# Shaping an antibody Fv against an Enterobacterales immunity protein

Target, an immunity protein from Enterobacterales: MIDLDRLAKEENISDVIAFLVRGEGGFGYPQMDRFFSRHNFSVIGNGEFIRVFEQLRQNGIVVWGDKMLVKKGPNWKEPKFVTEKKYGIE

Starting Fv, numbered sequentially along each chain: VH: EVKLEESGGGLVQPGGSMKLSCVASGFPDGYKEFNWVRQSPEKGLEWVAEILLLPDFDVTYYAESVKGRFTISSDKSKRSVYLQMNNLRAEDTGIYFCSLLESVFQYWGQGTLVTVSS VL: QAVVTQESALTTSPGETVTLTCRSSTGAVTTSNYANWVQEKPDHLFTGLIGGTSNRLPGVPARFSGSLIGDKAALTITGAQTDDEAIYFCALYLDADLVFGGGTKLTVL

Structure prediction before any mutation:
């Protein structure tokens, strides 16, 4: 069982966002907002989520898909906590 | 064309158990979120549970009224989402819908009736 | 417990513009509540109309629009038709949970 509160609070927001979009077809921005609202609300409340998301977009790590969908960008990389198997994710 | 079909409803006594199924077809690859929603005359529409389908694991959430009694799960090879309902109560009576409630797409099945009555 | 409130019933006529509203007990409705609008017809036939406050879903007629008006989410039907007679539910994400309103019964006479 993966401790999502720990993952969302201990890992960089940028790495968590990269993780959420790693699946084929991407991930919805509203669902990403809700994921942080449930597991690390402080980054929603202080505006950090919005700021970091825009930085990732500007740096080509994520891109907009159709209608609020978020997809991997050309500079997307596997998050370190995945490559290190910190949570048993492959 | 996205299609959702629920099954498994029926009559059950209080304290009993029941498992609902939702078979999904025609999904765009970006779809990750499925919900169970129920409708009753007394409470109207009520969100019950959510599952997020991630590549390595599923993330689940529950309404407070069903937490600890209901379990949402998936079988990706069968393109199916399930709702295991335990310790059923009269207030769980309703029509249960499988749905995709996203800002981009919103799809509903036809529902399956669950009646909890002694 | 958060509550989403809608008008219980509204009556309009063919060709008229009608607006249904959706209010949250927790405060003003914003785009961060990702308001959804769903139409119910007999027999429990649900059709999604609007997602994310204002995004018209595929296949939904252009007469349906979603917006924020003041502190509420709103569904506007511009030029109502007789087969728009239905129950309309809104749903808001409040504290990350999905909460439905009680539904508005729209009568078109």
């Amino acid at each position: 069982m993966i401790d999502l509160d720990r993952l969302a609070k201990e890992e960089n927001i940028s790495d968590v966002i990269a993780f959420l979009v790693r699946g084929e077809g991407g991930f919805g921005y509203p669902q990403m907002d809700r994921f942080f609202s449930r597991h690390n609300f402080s980054v929603i409340g202080n505006g950090e989520f919005i700021r970091v998301f825009e930085q990732l977009r500007q740096n080509g790590i994520v891109v907009w898909g159709d209608k609020m969908l978020v997809k991997k960008g050309p500079n997307w990389k596997e998050p370190k906590f995945v490559t290190e198997k910190k949570y048993g994710i492959e | 064309e996205v299609k959702l079909e629920e099954s498994g409803g029926g009559l059950v006594q209080p304290g009993g158990s029941m498992k609902l199924s939702c078979v999904a077809s025609g999904f765009p690859d970006g779809y990750k979120e499925f919900n169970w929603v129920r409708q009753s005359p007394e409470k109207g529409l009520e969100w019950v549970a959510e599952i997020l389908l991630l590549p390595d694991f599923d993330v689940t959430y529950y309404a407070e009224s069903v937490k600890g009694r209901f379990t949402i799960s998936s079988d990706k090879s069968k393109r199916s989402v399930y709702l295991q309902m335990n310790n059923l109560r009269a207030e769980d009576t309703g029509i249960y819908f499988c749905s995709l409630l996203e800002s981009v797409f919103q799809y509903w099945g036809q529902g399956t009736l669950v009646t909890v009555s002694s | 417990q958060a509550v989403v409130t809608q008008e219980s019933a509204l009556t309009t006529s063919p060709g008229e513009t009608v607006t249904l509203t959706c209010r949250s007990s927790t405060g003003a409705v914003t785009t961060s509540n990702y308001a959804n609008w769903v139409q119910e017809k007999p027999d429990h036939l649900f059709t999604g109309l609007i997602g994310g406050t204002s995004n018209r879903l595929p296949g939904v007629p252009a007469r349906f629009s979603g917006s924020l008006i003041g502190d509420k989410a709103a569904l506007t039907i511009t030029g109502a038709q007789t087969d728009d007679e239905a129950i309309y539910f809104c749903a808001l994400y409040l504290d990350a949970d999905l909460v439905f309103g009680g539904g508005t019964k729209l009568t078109v006479l």

Every structure and every verdict on binding here comes from computation, not measurement.

## The antibody loops around target Phe27 and Arg34

Problem: Does predicted binding survive heavy-chain p.Leu54Val and light-chain p.Arg56Asp intact?

Solution: No, it weakens, so the starting design remains the running best. In CDR-H2, Val54 keeps leucine's contact with target Phe27 and adds target Leu20. In CDR-L2, Asp56 makes a backbone hydrogen bond to target Lys67, which arginine only grazes. These contacts do not explain the decline.

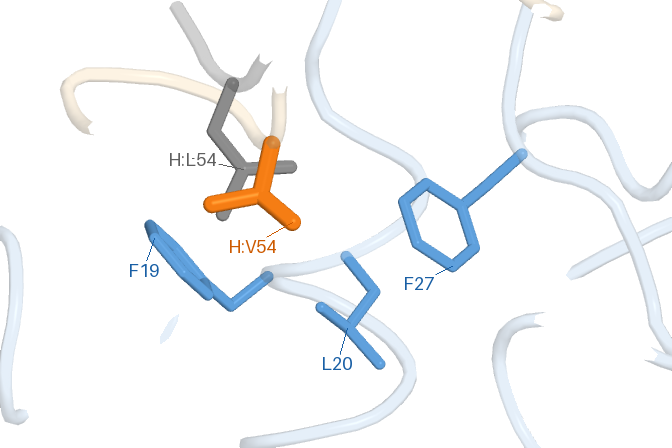
Heavy-chain p.Leu54Val, with the old side chain gray, the new one orange, and target Phe19, Leu20 and Phe27 blue. In every panel, a dashed line is a polar contact in that particular model; some don't hold up in repeat predictions, and the text doesn't count them.

Problem: Would dropping the variant with heavy-chain p.Glu102Asp and light-chain p.Tyr93Trp mean missing a better binder?

Solution: No, it is predicted to bind about the same. Either acid in CDR-H3 only brushes target Gln31, and either ring in CDR-L3 rests against target Arg34. Light-chain Asp97 loses its salt bridge to target Arg38 without evident net cost.

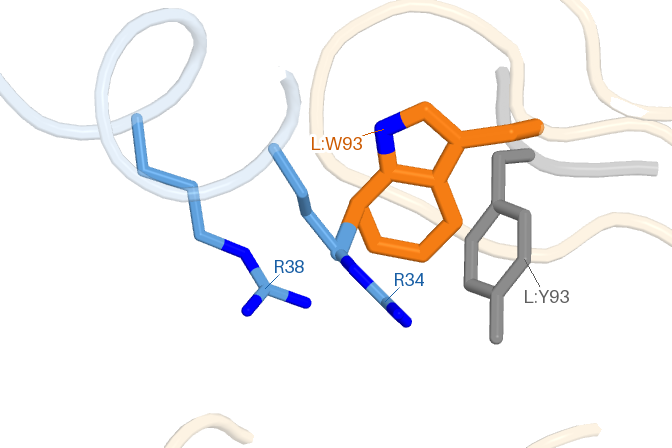
Light-chain p.Tyr93Trp beside target Arg34 and Arg38.

Problem: Relative to the running best, do heavy-chain p.Lys32Tyr and p.Val59Asp give a tighter or a looser binder?

Solution: Looser, by prediction. In CDR-H1, Tyr32 loses lysine's hydrogen bond to the target Glu24 backbone and its contact with target Phe27. In CDR-H2, Asp59 gains a hydrogen bond to target His39 but places a charge against target Leu4, where nonpolar valine plausibly fits better.

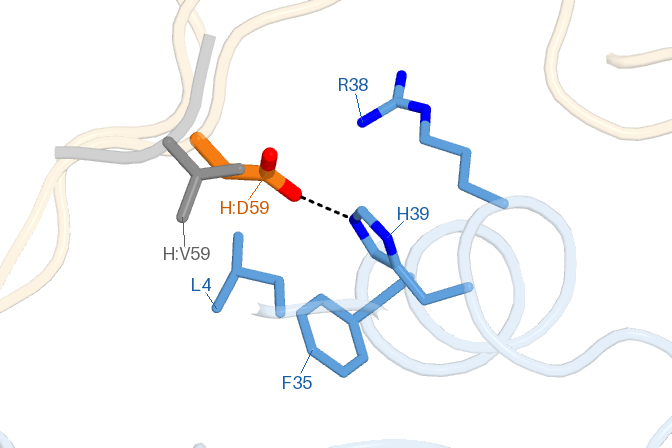
Heavy-chain p.Val59Asp with target Leu4, Phe35, Arg38 and His39.

Problem: Does binding hold up under heavy-chain p.Lys32His and p.Val59Arg?

Solution: No, modelled binding weakens. His32 lies against target Phe27 and Gln31 but lacks lysine's hydrogen bond, while Arg59 still meets target Leu4. That leucine may disfavor a neighbor of either charge, although both variants also replace heavy-chain Lys32.

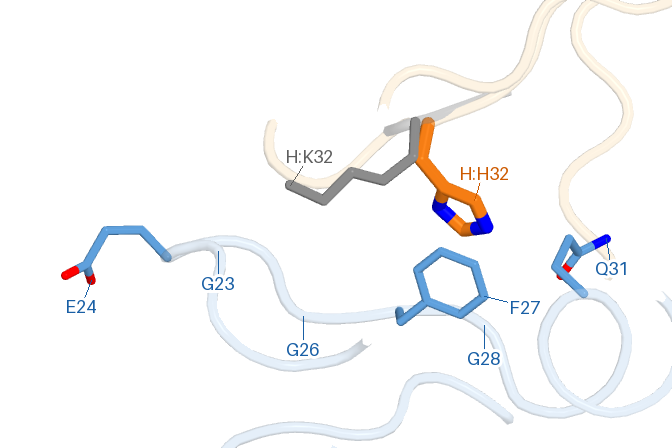
Heavy-chain p.Lys32His near target Glu24, Phe27 and Gln31.

Problem: Suppose we set aside the variant with heavy-chain p.Asp56Leu and p.Leu101Ile. Do we miss a better binder?

Solution: No, predicted binding declines. In CDR-H2, Leu56 trades a salt bridge with target Arg22 for broader packing against target Phe19, Arg22, Ile89 and Glu90. This partly charged patch may suit leucine poorly. In CDR-H3, position 101 goes from no stable contact to merely skimming target Gln31.

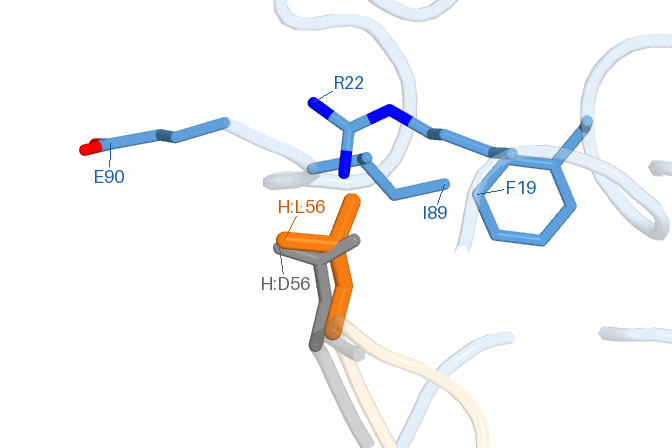
Heavy-chain p.Asp56Leu among target Phe19, Arg22, Ile89 and Glu90.

Problem: Is binding tighter or looser with heavy-chain p.Glu50Trp and p.Pro55Asn, both in CDR-H2?

Solution: Far looser, as computed. In the running best, Glu50 forms salt bridges with target Arg34 and Arg38, and Pro55 sits against target Gly23. The variant cannot be placed reliably, so its contacts are unknown. Lost charge pairing, tryptophan's bulk or a more flexible loop could each contribute.

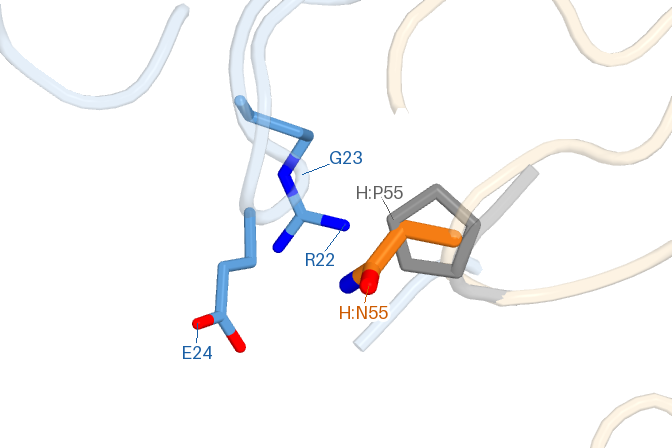
Heavy-chain p.Pro55Asn with target Arg22, Gly23 and Glu24.

Problem: Does binding survive heavy-chain p.Lys32His paired with light-chain p.Gly52Phe?

Solution: Yes, predicted binding is about unchanged. His32 makes no lasting contact, but heavy-chain Tyr31 now meets target Phe27 and Gln31. In CDR-L2, Phe52 packs against target Met68, which glycine hardly reaches, while light-chain Tyr34 lets go of it. Heavy-chain Lys32 thus seems replaceable, casting more suspicion on the earlier charges at position 59.

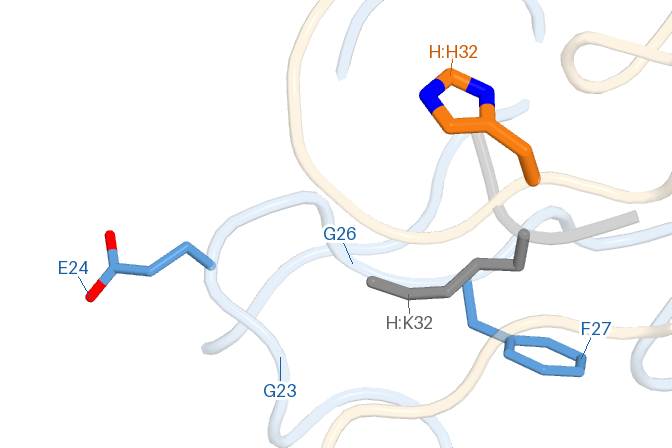
Heavy-chain p.Lys32His near target Gly23, Glu24, Gly26 and Phe27.

## Target Pro30, Gln31 and the surrounding surface

Problem: Would passing over heavy-chain p.Asp29Ala with p.Ser103Asp cost us a better binder?

Solution: Yes, this variant is predicted to bind better and becomes the running best. In CDR-H1, Asp29 only grazes target Gly25, whereas Ala29 settles against target Glu24, perhaps because repulsion between acids is relieved. In CDR-H3, Asp103 turns serine's faint touch on target Pro30 into packing. Neither edit can be credited alone.

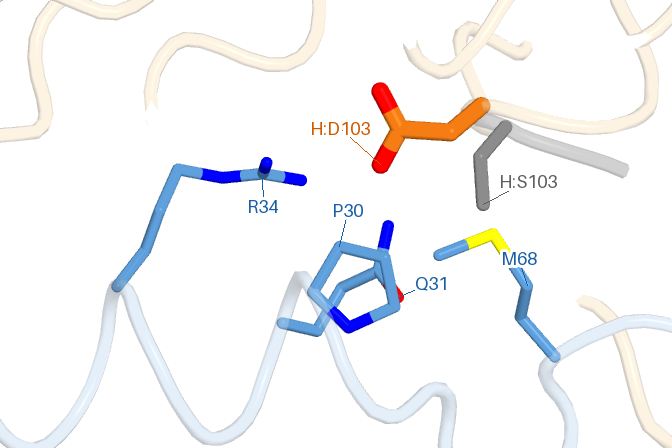
Heavy-chain p.Ser103Asp with target Pro30, Gln31, Arg34 and Met68.

Problem: Against this running best, do heavy-chain p.Asp103Gly and p.Phe105Met tighten or loosen binding?

Solution: They tighten predicted binding, and both carry forward. Gly103 exchanges packing on target Pro30 for a backbone hydrogen bond to target Gln31. Met105 reaches target Lys67, where phenylalanine has no steady partner. Heavy-chain Val104 also gains a backbone-to-backbone hydrogen bond with that lysine, and heavy-chain Glu102 meets target Leu69. Greater flexibility may let CDR-H3 settle closer.

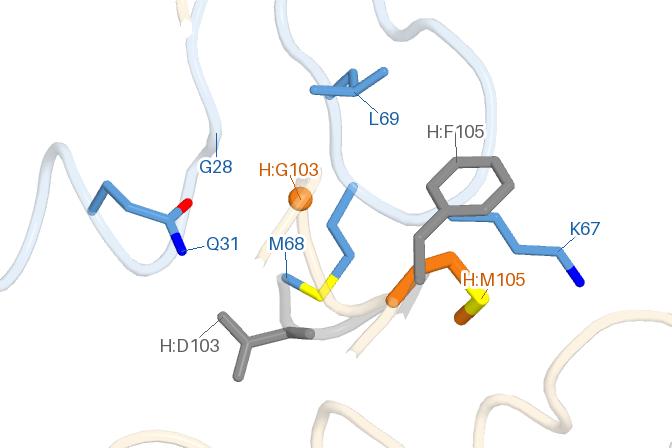
Heavy-chain p.Asp103Gly and p.Phe105Met near target Gln31, Lys67 and Leu69, with the old binder laid onto the new pose.

Problem: Does binding come through heavy-chain p.Asp56Thr and light-chain p.Tyr93Trp intact?

Solution: Yes, computed binding is about level, and the running best stays. Thr56 gives up the salt bridge to target Arg22 and contact with target Ile89, touching target Glu90 instead. Trp93 again preserves packing on target Arg34. The bridge appears dispensable when the replacement is small and polar.

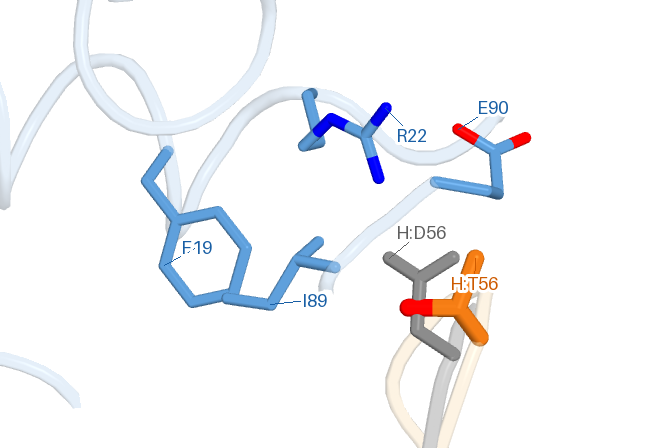
Heavy-chain p.Asp56Thr among target Phe19, Arg22, Ile89 and Glu90.

Problem: If we leave out the variant with heavy-chain p.Leu101His and p.Gly103Trp, does a better binder slip past?

Solution: No, expected affinity is about the same. His101, like leucine, scarcely reaches target Gln31. Trp103 keeps the backbone bond to that glutamine and adds packing on target Phe27, Gly28 and Leu69. Losses may offset this: heavy-chain Glu102 leaves target Leu69, and heavy-chain Val104 loses its backbone bond to target Lys67.

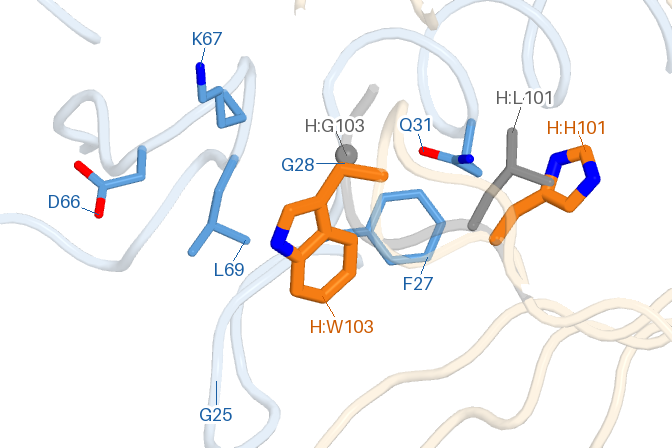
Heavy-chain p.Gly103Trp and p.Leu101His with target Phe27, Gly28, Gln31, Lys67 and Leu69.

Problem: Is the variant with heavy-chain p.Ala29Asn and light-chain p.Tyr34Leu tighter or looser than the running best?

Solution: Looser, in the model. Alanine and asparagine both only skim target Glu24 here. In CDR-L1, however, Tyr34 spans target Tyr29, Pro30, Asp33 and Met68 and hydrogen-bonds to that aspartate. Leucine, lacking both ring and hydroxyl, retains only target Pro30, making it the likelier cause.

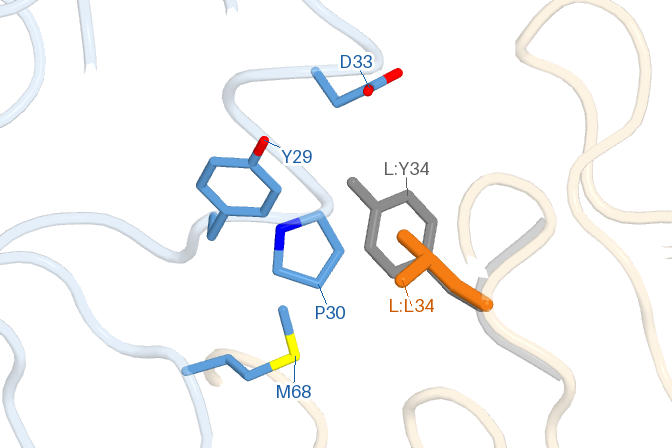
Light-chain p.Tyr34Leu beside target Tyr29, Pro30, Asp33 and Met68.

Problem: Does binding withstand heavy-chain p.Tyr31Met and light-chain p.Tyr34Val?

Solution: No, it is predicted to weaken. Val34 likewise holds only target Pro30, and in CDR-H1, Met31 loses tyrosine's packing on target Gly26 and Phe27. Light-chain Arg56 also loses a backbone bond to target Lys67. Either missing ring could matter.

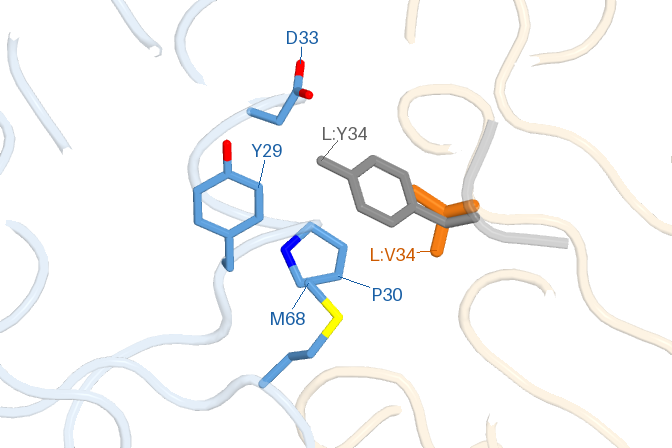
Light-chain p.Tyr34Val beside target Tyr29, Pro30, Asp33 and Met68.

## CDR-H3 and its neighboring loops

Problem: Would discarding heavy-chain p.Glu33Thr with p.Val104Leu mean missing a better binder?

Solution: Yes, predicted binding improves, and both edits join the running best. In CDR-H1, Thr33 still touches target Gln31 but gives up glutamate's hydrogen bond to it and salt bridge to target Arg34. Leu104 leaves target Pro30 while keeping target Lys67 and Met68, backbone bond included. The benefit may be indirect: heavy-chain Lys32 and Leu52 gain packing on target Phe27, and the heavy-chain Leu101 backbone bonds to target Gln31.

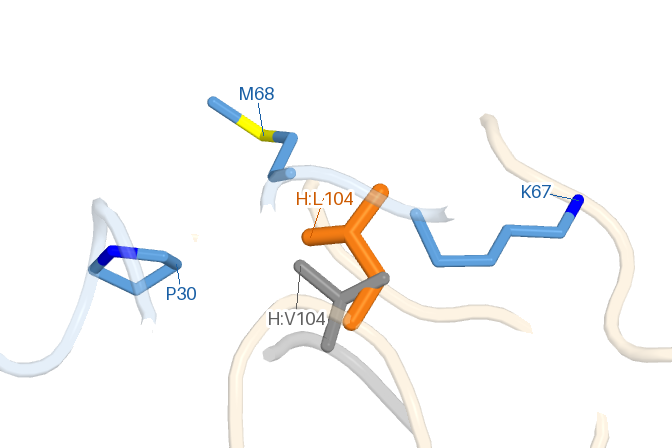
Heavy-chain p.Val104Leu with target Pro30, Lys67 and Met68.

Problem: Do heavy-chain p.Asp56Trp and p.Glu102Gln make the running best tighter or looser?

Solution: Looser, by prediction. Trp56 lies against target Phe19, Arg22 and Ile89 without the salt bridge. Gln102 loses glutamate's hydrogen bond to the target Gly28 backbone and most of its contact with target Leu69. Heavy-chain Leu101 and light-chain Tyr93 also lose hydrogen bonds to target Gln31, so the damage may extend beyond the edited sites.

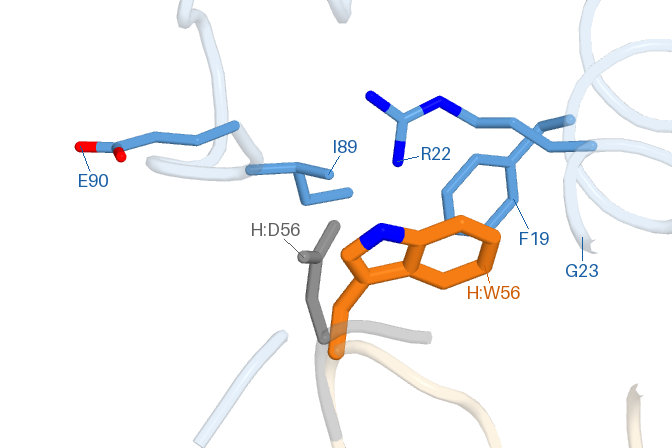
Heavy-chain p.Asp56Trp among target Phe19, Arg22, Ile89 and Glu90.

Problem: Does binding survive heavy-chain p.Gly103Asn and light-chain p.Tyr34Leu intact?

Solution: No, modelled binding weakens greatly. Leu34 again keeps only target Pro30. Asn103 loses glycine's backbone bond to target Gln31 and makes only glancing contacts, while heavy-chain Glu102 releases target Gly28 and Leu69. Disturbing CDR-H3 probably compounds the loss of tyrosine.

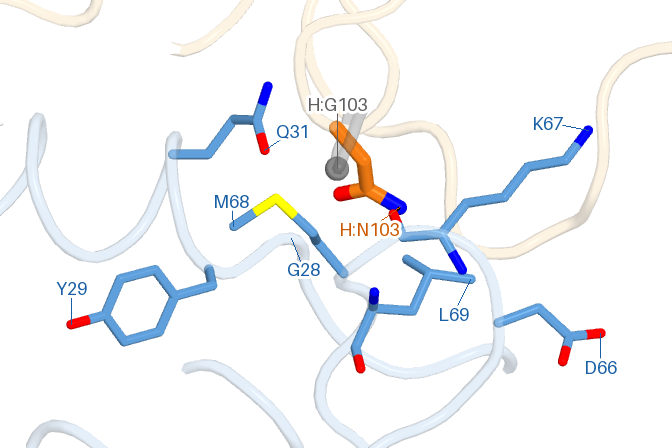
Heavy-chain p.Gly103Asn near target Gly28, Gln31, Lys67 and Leu69.

## The whole interface

The overall best design carries heavy-chain p.Asp29Ala, p.Glu33Thr, p.Ser103Gly, p.Val104Leu and p.Phe105Met, with the light chain unchanged. It is predicted to bind far better than the start, through a confidently modelled interface.

Final sequence: VH: EVKLEESGGGLVQPGGSMKLSCVASGFPAGYKTFNWVRQSPEKGLEWVAEILLLPDFDVTYYAESVKGRFTISSDKSKRSVYLQMNNLRAEDTGIYFCSLLEGLMQYWGQGTLVTVSS VL: QAVVTQESALTTSPGETVTLTCRSSTGAVTTSNYANWVQEKPDHLFTGLIGGTSNRLPGVPARFSGSLIGDKAALTITGAQTDDEAIYFCALYLDADLVFGGGTKLTVL

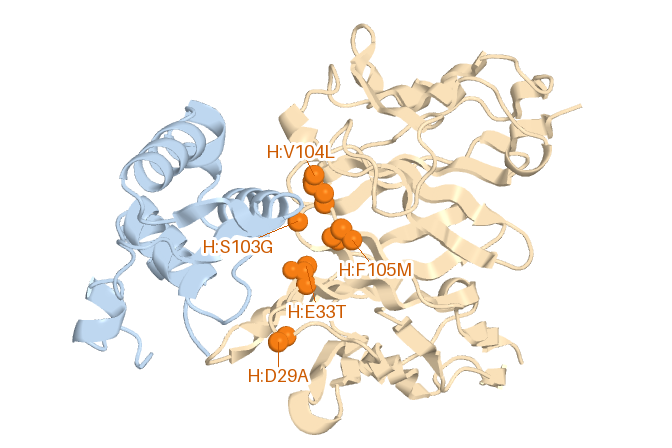
The final complex, with the target pale blue, the binder pale orange and side chains that differ from the start as orange spheres.

What does this target want? The predictions favor a CDR-H3 whose backbone hydrogen-bonds to target Gln31 and Lys67, with heavy-chain Gly103 followed by nonpolar Leu104 and Met105. They also favor small, uncharged residues at heavy-chain positions 29 and 33. Because edits come in pairs, each individual preference is an inference.

Around that loop, the predictions favor keeping the ring and hydroxyl of light-chain Tyr34 against target Pro30 and Asp33, and acidic heavy-chain Glu50 facing target Arg34 and Arg38. Nonpolar heavy-chain Val59 and Phe57, the latter never edited, cover target Leu4. Heavy-chain position 56 accepts aspartate or threonine, and light-chain position 93 accepts tyrosine or tryptophan.

The predictions disfavor variants with an aliphatic residue at light-chain position 34, a charge at heavy-chain position 59, or a large hydrophobic residue at heavy-chain position 50 or 56, even where, as at 56, it touches more of the target.